Q: The target is the 2'-phosphotransferase from Albugo: MAQSSKRSTTAKDVRLSKKLSYALRHGALDLKLDMTTDGYVDTSHLLAKSMFASYTISDIERVVETNDKKRYEMRRDGEGKFIRATQGHSLKIVNDEHLLALVSDANEIEHCIHGTLEQNWTQIENSGLSSMKRNHIHFTTQEFGAQVISGMKQTSELMVYINIRQAMQHGIKFYRSSNNVLLTRGINDSGTLPVRYVTHVTRINDGAIIYRQKQI
The starting minibinder is: QTDEEFAAQFAPPDVYFKDADGNLVSLKDYLSDPDADDPDGAPKVKDRDLSADEFFKILKYYLEREDLEQ

In silico complex, binder last:
């Protein structure tokens, strides 16, 4: 009851969320939206675009408030209302230090976990974790549980644990988003985090350890 | 050929992509599922790879239509 009751969304709200995700993470330049280096877009300019013609500011505010992964956040600046995606950008105009908080002390991080499907582990084991088309690889600070966790899908089957201390000691930068997702551009900003930084992998449904790192 | 003419050739159930976690998702399911992650992998149509640019043209096209065909 409790978790399902928090997901009261309409088809209209789902579509608006997908449009926001497109515009704020990927499509701002194509849509000719001005975006700040910390990712904000003026909502009045956004709503003037044809893609958003059937929506109002109240619709946006409702989607921001009810999104359980906190994908968006708003800021008022004088009389203007601005919106950004909290993470997931592929747009190169966004500056990490302006959008995100650098993690300076690994002791602040209890867990650095990537959620995935079991079918994906072989590729990860062979090639590492990849940011793909986004700017960063995403991790959660929390183990899978009954609560919705930003940065991990409810359909995840594996928890891939990262030795964030070792990765940071080797010069890999990690950031934290305002919705508490951990992000990295990988080794040498390559978009890849090698499997040597994976400590172990657990299967969520039974807790079995399906992979353990041998120290190199 | 315009971006809209290009995109209109594709039906959402026939377009697939991998999300950031490597999960295979159809465009139809992405558009209707509040939890589906953004497309981030190599999109496909009937074993043809799509570029990211081609995929975003298709995504934009269907986002601008209010229809989720069939």
């Amino acid at each position: 009851m409790a978790q399902s009751s928090k997901r009261s969304t309409t088809a209209k709200d789902v579509r608006l969320s997908k449009k926001l995700s497109y515009a704020l993470r990927h499509g701002a330049l194509d849509l000719k939206l001005d975006m700040t280096t910390d990712g904000y877009v003026d909502t009045s300019h956004l709503l003037a675009k044809s893609m958003f013609a059937s929506y109002t500011i109240s619709d946006i505010e409702r989607v921001v408030e009810t999104n359980d992964k906190k994908r968006y956040e708003m800021r008022r600046d004088g009389e203007g209302k601005f919106i950004r995606a909290t993470q997931g950008h592929s747009l190169k105009i966004v500056n990490d230090e302006h959008l995100l908080a650098l993690v300076s002390d690994a002791n602040e991080i209890e867990h650095c976990i990537h959620g995935t499907l079991e079918q994906n582990w072989t590729q990860i084991e062979n090639s590492g974790l990849s940011s793909m088309k986004r700017n960063h690889i995403h991790f959660t600070t929390q183990e899978f549980g009954a609560q919705v966790i930003s940065g991990m899908k409810q359909t995840s089957e594996l928890m891939v644990y990262i030795n964030i201390r070792q990765a940071m000691q080797h010069g890999i930068k990690f950031y934290r988003s305002s919705n508490n997702v951990l992000l990295t551009r990988g080794i040498n900003d390559s978009g890849t985090l090698p499997v040597r930084y994976v400590t172990h992998v657990t299967r969520i449904n039974d807790g079995a350890i399906i992979y353990r790192q041998k120290q190199i | 050929q315009t971006d809209e003419e290009f995109a209109a050739q594709f039906a959402p159930p026939d377009v697939y992509f991998k999300d950031a976690d490597g999960n295979l998702v159809s465009l139809k399911d992405y558009l209707s599922d509040p939890d589906a992650d953004d497309p981030d992998g190599a999109p496909k149509v009937k074993d043809r790879d799509l570029s990211a640019d081609e995929f975003f043209k298709i995504l934009k096209y269907y986002l601008e239509r209010e229809d989720l065909e069939q």

A: All structures and binding changes here are computed rather than measured, reflecting how a prediction model rates each variant's interface.

Q: The first step makes Y62F and L63P in the binder's third helix. Y62 grazes target R15, while L63 nestles against target K18, K19, Y22 and M51. Is the variant predicted to bind better?

A: No, far worse, and no reliable complex emerges. Proline probably disrupts the helix, though the two substitutions are not separated.

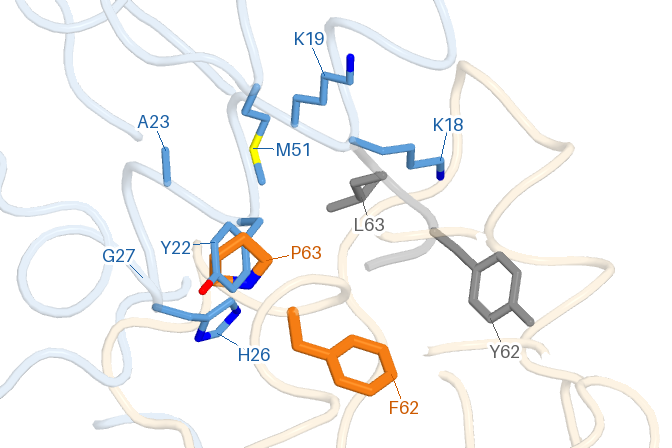
L63P and Y62F overlaid on the parent pose near target K18, K19, Y22 and M51, with old side chains gray, new ones orange and target residues blue. Dashes in these pictures mark polar contacts in a single prediction; the text follows the consensus of the predictions, so the two can differ.

Q: Where does L24Q with A36I and P43F stand against the parent sequence? Strand residue L24 and loop residue P43 lack steady contacts; A36's loop backbone hydrogen-bonds to target K18.

A: Ahead in predicted binding, so it becomes the parent sequence. I36 keeps that bond, F43 rests against target K133, and binder D40 gains a salt bridge to target R134. These added contacts may explain the gain.

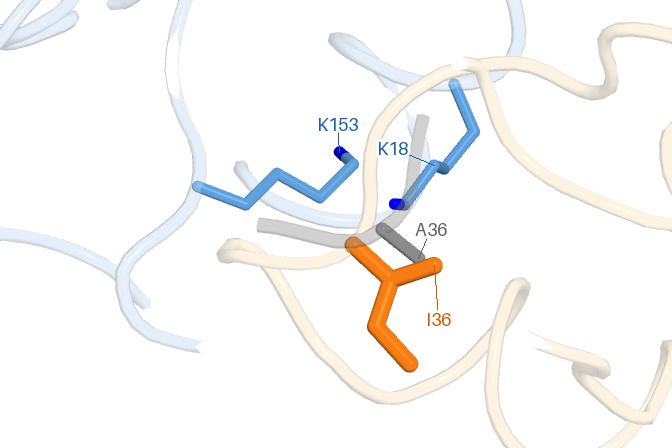
A36I beside target K18 and K153.

Q: Do G22S and G41F bring stronger binding? Strand residue G22 brushes target L117 and N120; loop residue G41 brushes target M132 and K133.

A: No, predicted binding roughly matches the parent sequence, which stays. S22 hydrogen-bonds to target N120 and F41 meets target M132, but binder D40 loses its salt bridge, perhaps cancelling those gains.

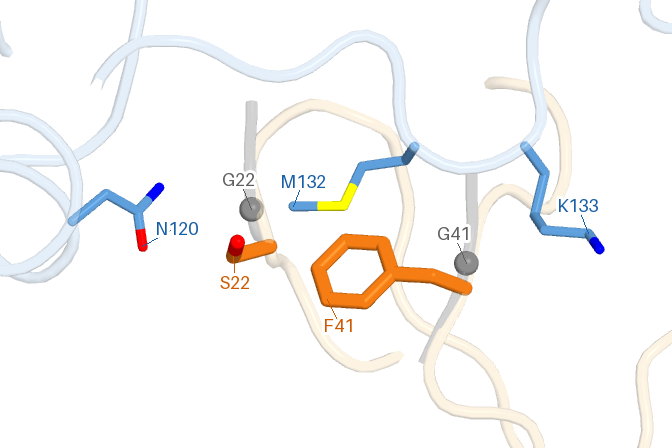
G22S and G41F with target N120, M132 and K133.

Q: Does the binder do better with D33Y, F43Q and L63W? D33's loop backbone bonds to target K18, F43 touches target K133, and L63 occupies the patch around target Y22.

A: No, it is predicted to be far worse, with no dependable pose. Tryptophan may be too bulky for leucine's place.

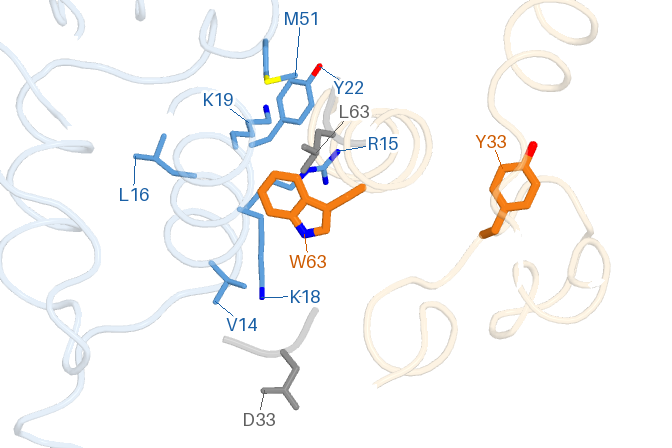
L63W and D33Y overlaid on the parent pose near target K18, K19, Y22 and M51.

Q: Where does D21N stand? This loop aspartate touches target K153, and its backbone bonds to target T116 and N120.

A: Ahead in the prediction, and it is carried forward. N21 keeps the T116 bond, lies against target G115, pairs backbones with target L117 and hydrogen-bonds to target T155. A neutral amide, able to donate hydrogen bonds, seems to suit this site.

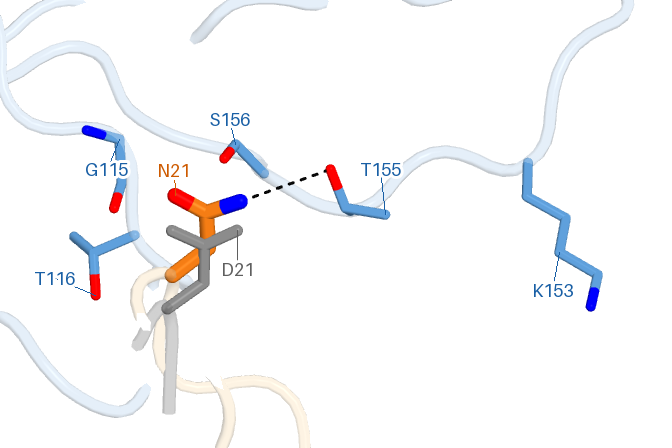
D21N among target G115, T116, K153 and T155.

Q: Do A20L and L59Y strengthen binding? Loop residue A20 skims target H114, G115 and R134; helical L59 leans on target Y22.

A: No, modelled binding weakens. L20 reaches target R134 and H138, and Y59 still meets Y22, so the contacts do not explain the loss.

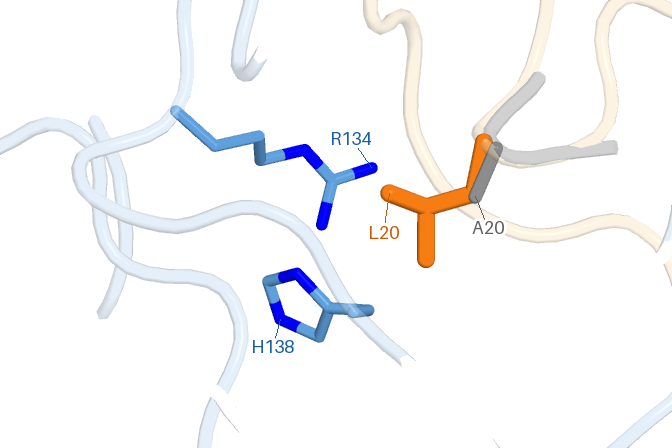
A20L beside target R134 and H138.

Q: Is binding better with N21Q, F56T and E69K? N21 holds target G115 to L117 and T155, helical F56 lies against target Y22 and H26, and loop residue E69 forms a salt bridge with target R15.

A: No, it is predicted to be worse. Q21 rearranges its hydrogen bonds, T56 loses H26, and K69 gives up the salt bridge. Any of these could contribute.

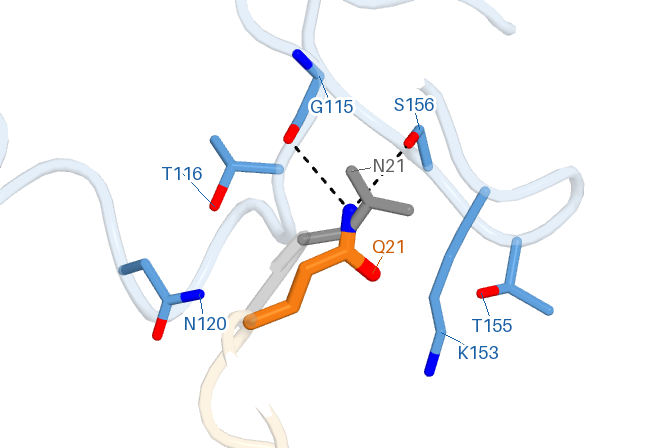
N21Q among target G115, T116, N120, K153 and T155.

Q: Where do G22M, D33E and K60E leave the binder? G22 grazes target T116, L117 and N120, and D33 bonds to target K18 and K153. Helical K60 touches target Y22 and M51 and pairs with target D30.

A: Far behind in predicted binding. M22 makes little contact, E33 keeps only the K18 bond, and E60 hydrogen-bonds to Y22. The salt bridges to K153 and D30 vanish, and an acid near D30 is plausibly repelled.

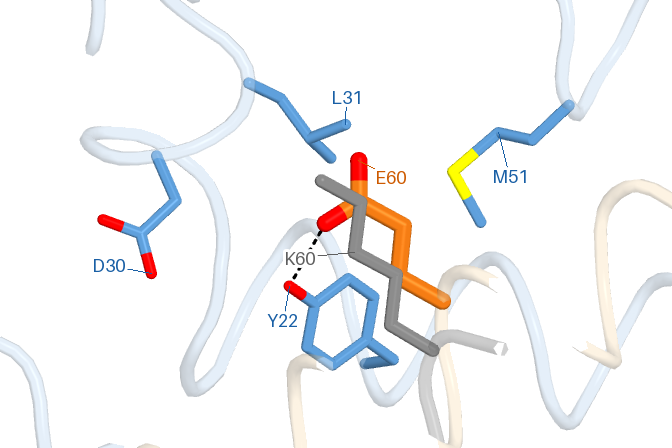
K60E near target Y22, D30 and M51.

Q: Do N21M, L31K and D33W bring stronger binding? N21 and D33 have the contacts just described, and helical L31 brushes target V14, R15 and K18.

A: No, predicted binding weakens sharply, leaving no trustworthy pose. Methionine lacks asparagine's hydrogen-bonding amide, which may be part of the cause.

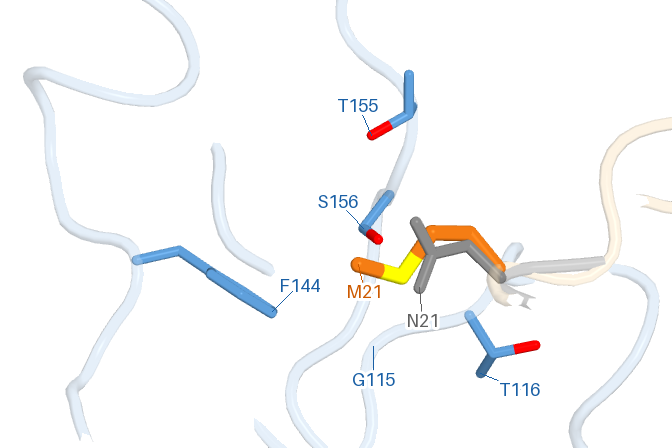
N21M overlaid on the parent pose near target G115, T116 and T155.

Q: Does the binder fare better with D33Y, F56S and L63E? D33 engages target K18 and K153, while F56 and L63 both press against target Y22.

A: No, far worse in the prediction, which cannot place the binder reliably. Making two hydrophobic helix residues polar probably undermines the packing.

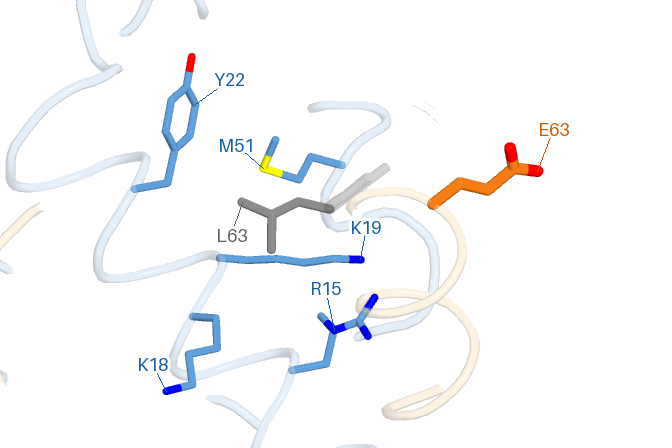
L63E overlaid on the parent pose near target K18, K19, Y22 and M51.

Q: Where does F56A alone stand, given F56's contacts with target Y22 and H26?

A: Far behind in modelled binding. A56 has no lasting contact, and binder K60 also loses Y22. This single substitution suggests that the large ring supports the patch.

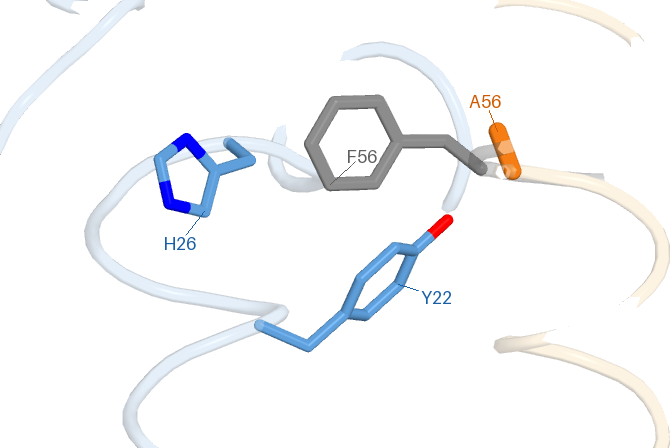
F56A beside target Y22 and H26.

Q: Do F56Y and E69Y strengthen binding? F56 meets those same two rings, and E69 pairs with target R15.

A: Yes, stronger binding is predicted, and both join the parent sequence. Y56 keeps the packing and adds a hydrogen bond to H26, while Y69 only grazes R15. The new hydroxyl at 56 is a plausible reason, though its effect is not isolated.

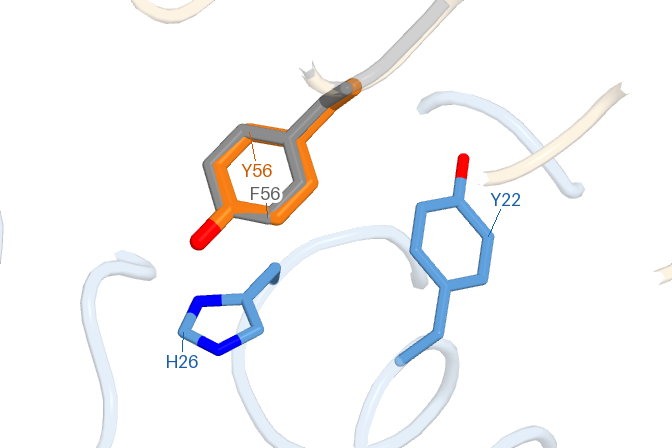
F56Y beside target Y22 and H26.

Q: Is binding better with L31E and P34Q? L31 skims target V14, R15 and K18, and loop residue P34 rests on target V14.

A: No, it is predicted to be far worse. Both new residues make only glancing contact, and the binder shifts: its S32 meets target S17 and K18, while its N21 and D33 lose their backbone bonds. Proline's rigidity may help position this loop.

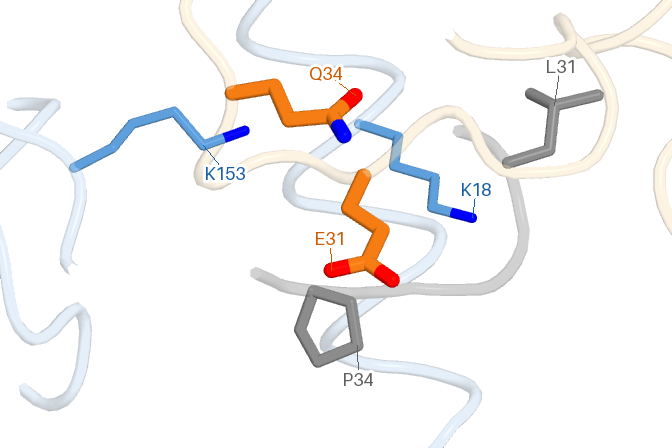
P34Q and L31E near target K18 and K153, with the parent binder overlaid on the new pose.

Q: Where does D37Q with K60I stand? Loop residue D37 forms salt bridges with target K69 and R71, as K60 does with target D30.

A: Far behind, by prediction. Q37 merely brushes target T155, and I60 retains only target Y22. Losing the charge pairs at both sites is the likely cost.

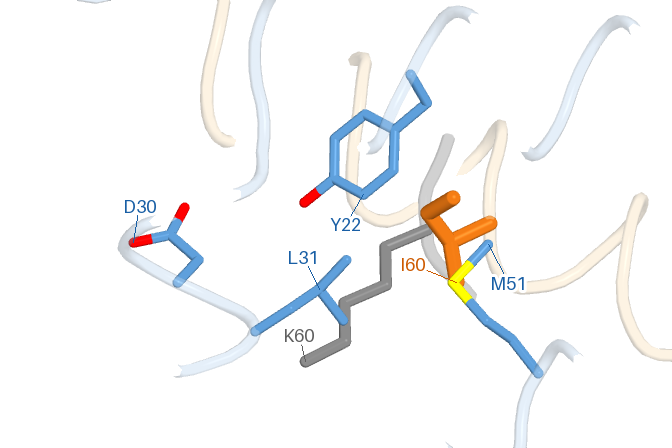
K60I near target Y22, D30 and M51.

Q: Do K18Q, N21T and P34W bring stronger binding? The binder's own K18, on a strand, grazes target N120; N21 holds target G115 and T116; P34 touches target V14.

A: No, computed binding weakens. Q18 still grazes N120 and W34 spreads over target D13, V14, S17 and N67, but T21 makes only faint contacts. That loss may outweigh the extra packing.

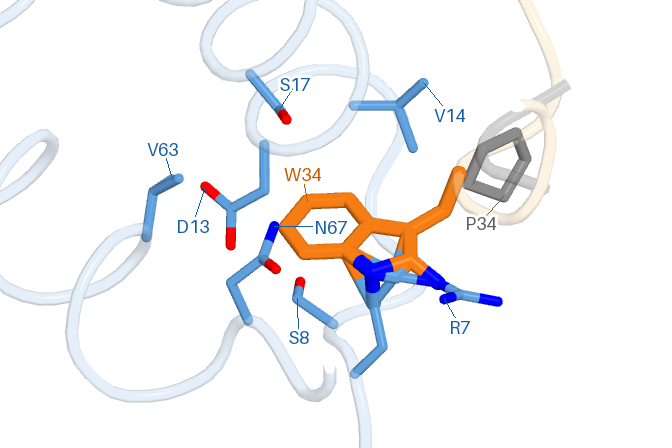
P34W among target D13, V14, S17 and N67.

Q: Does the binder do better with I36T and L63N? I36's backbone bonds to target K18, and L63 contacts target K18, K19, Y22 and M51.

A: No, the prediction is far worse. T36 adds a hydrogen bond to K18, but N63 loses K18 and Y22, and binder K60 loses its salt bridge. Asparagine is probably too polar to stand in for leucine.

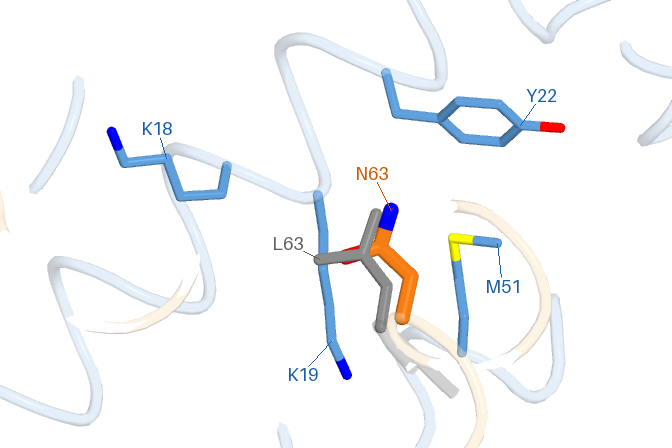
L63N among target K18, K19, Y22 and M51.

Q: Where do D33N, L63Q and E66P leave it? D33's backbone bonds to target K18, and L63 sits as before. Loop residue E66 touches target R15, pairs with target K19 and hydrogen-bonds to target Y55.

A: Far behind in predicted binding. N33 keeps its bond, but Q63 loses target Y22 and M51, and P66 retains only R15. Lost packing and lost charge pairing probably both matter.

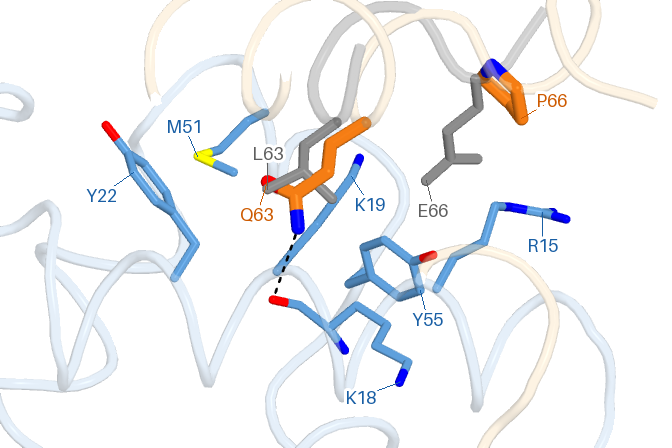
L63Q and E66P among target R15, K19, Y22, M51 and Y55.

Q: Which design comes out best overall?

A: The one carrying D21N, L24Q, A36I, P43F, F56Y and E69Y, which has a confidently modelled interface and is predicted to bind far better than the start: QTDEEFAAQFAPPDVYFKDANGNQVSLKDYLSDPDIDDPDGAFKVKDRDLSADEFYKILKYYLEREDLYQ

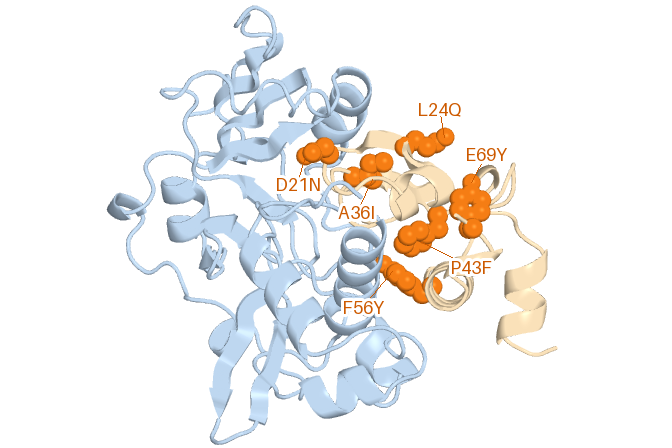
The whole final complex, with the target pale blue, the binder pale orange and side chains that differ from the start as orange spheres.

Q: What does this target want from a binder?

A: The predictions favor a helix covering target Y22, with an aromatic ring at binder position 56 (tyrosine also hydrogen-bonds to target H26) and leucines at 59 and 63. They favor complementary charges: binder K60 against target D30, and binder acids D37, D38, D40 and E66 against target K69 and R71, R25, R134 and K19, respectively. Asparagine at binder position 21 suits target G115 and T116.

They disfavor shrinking the side chain at 56, replacing binder L63 or N21, and giving up the salt bridge at 60, although of these losses only F56A is seen in isolation. Extra bulk in the loops can add contacts without improving predicted binding.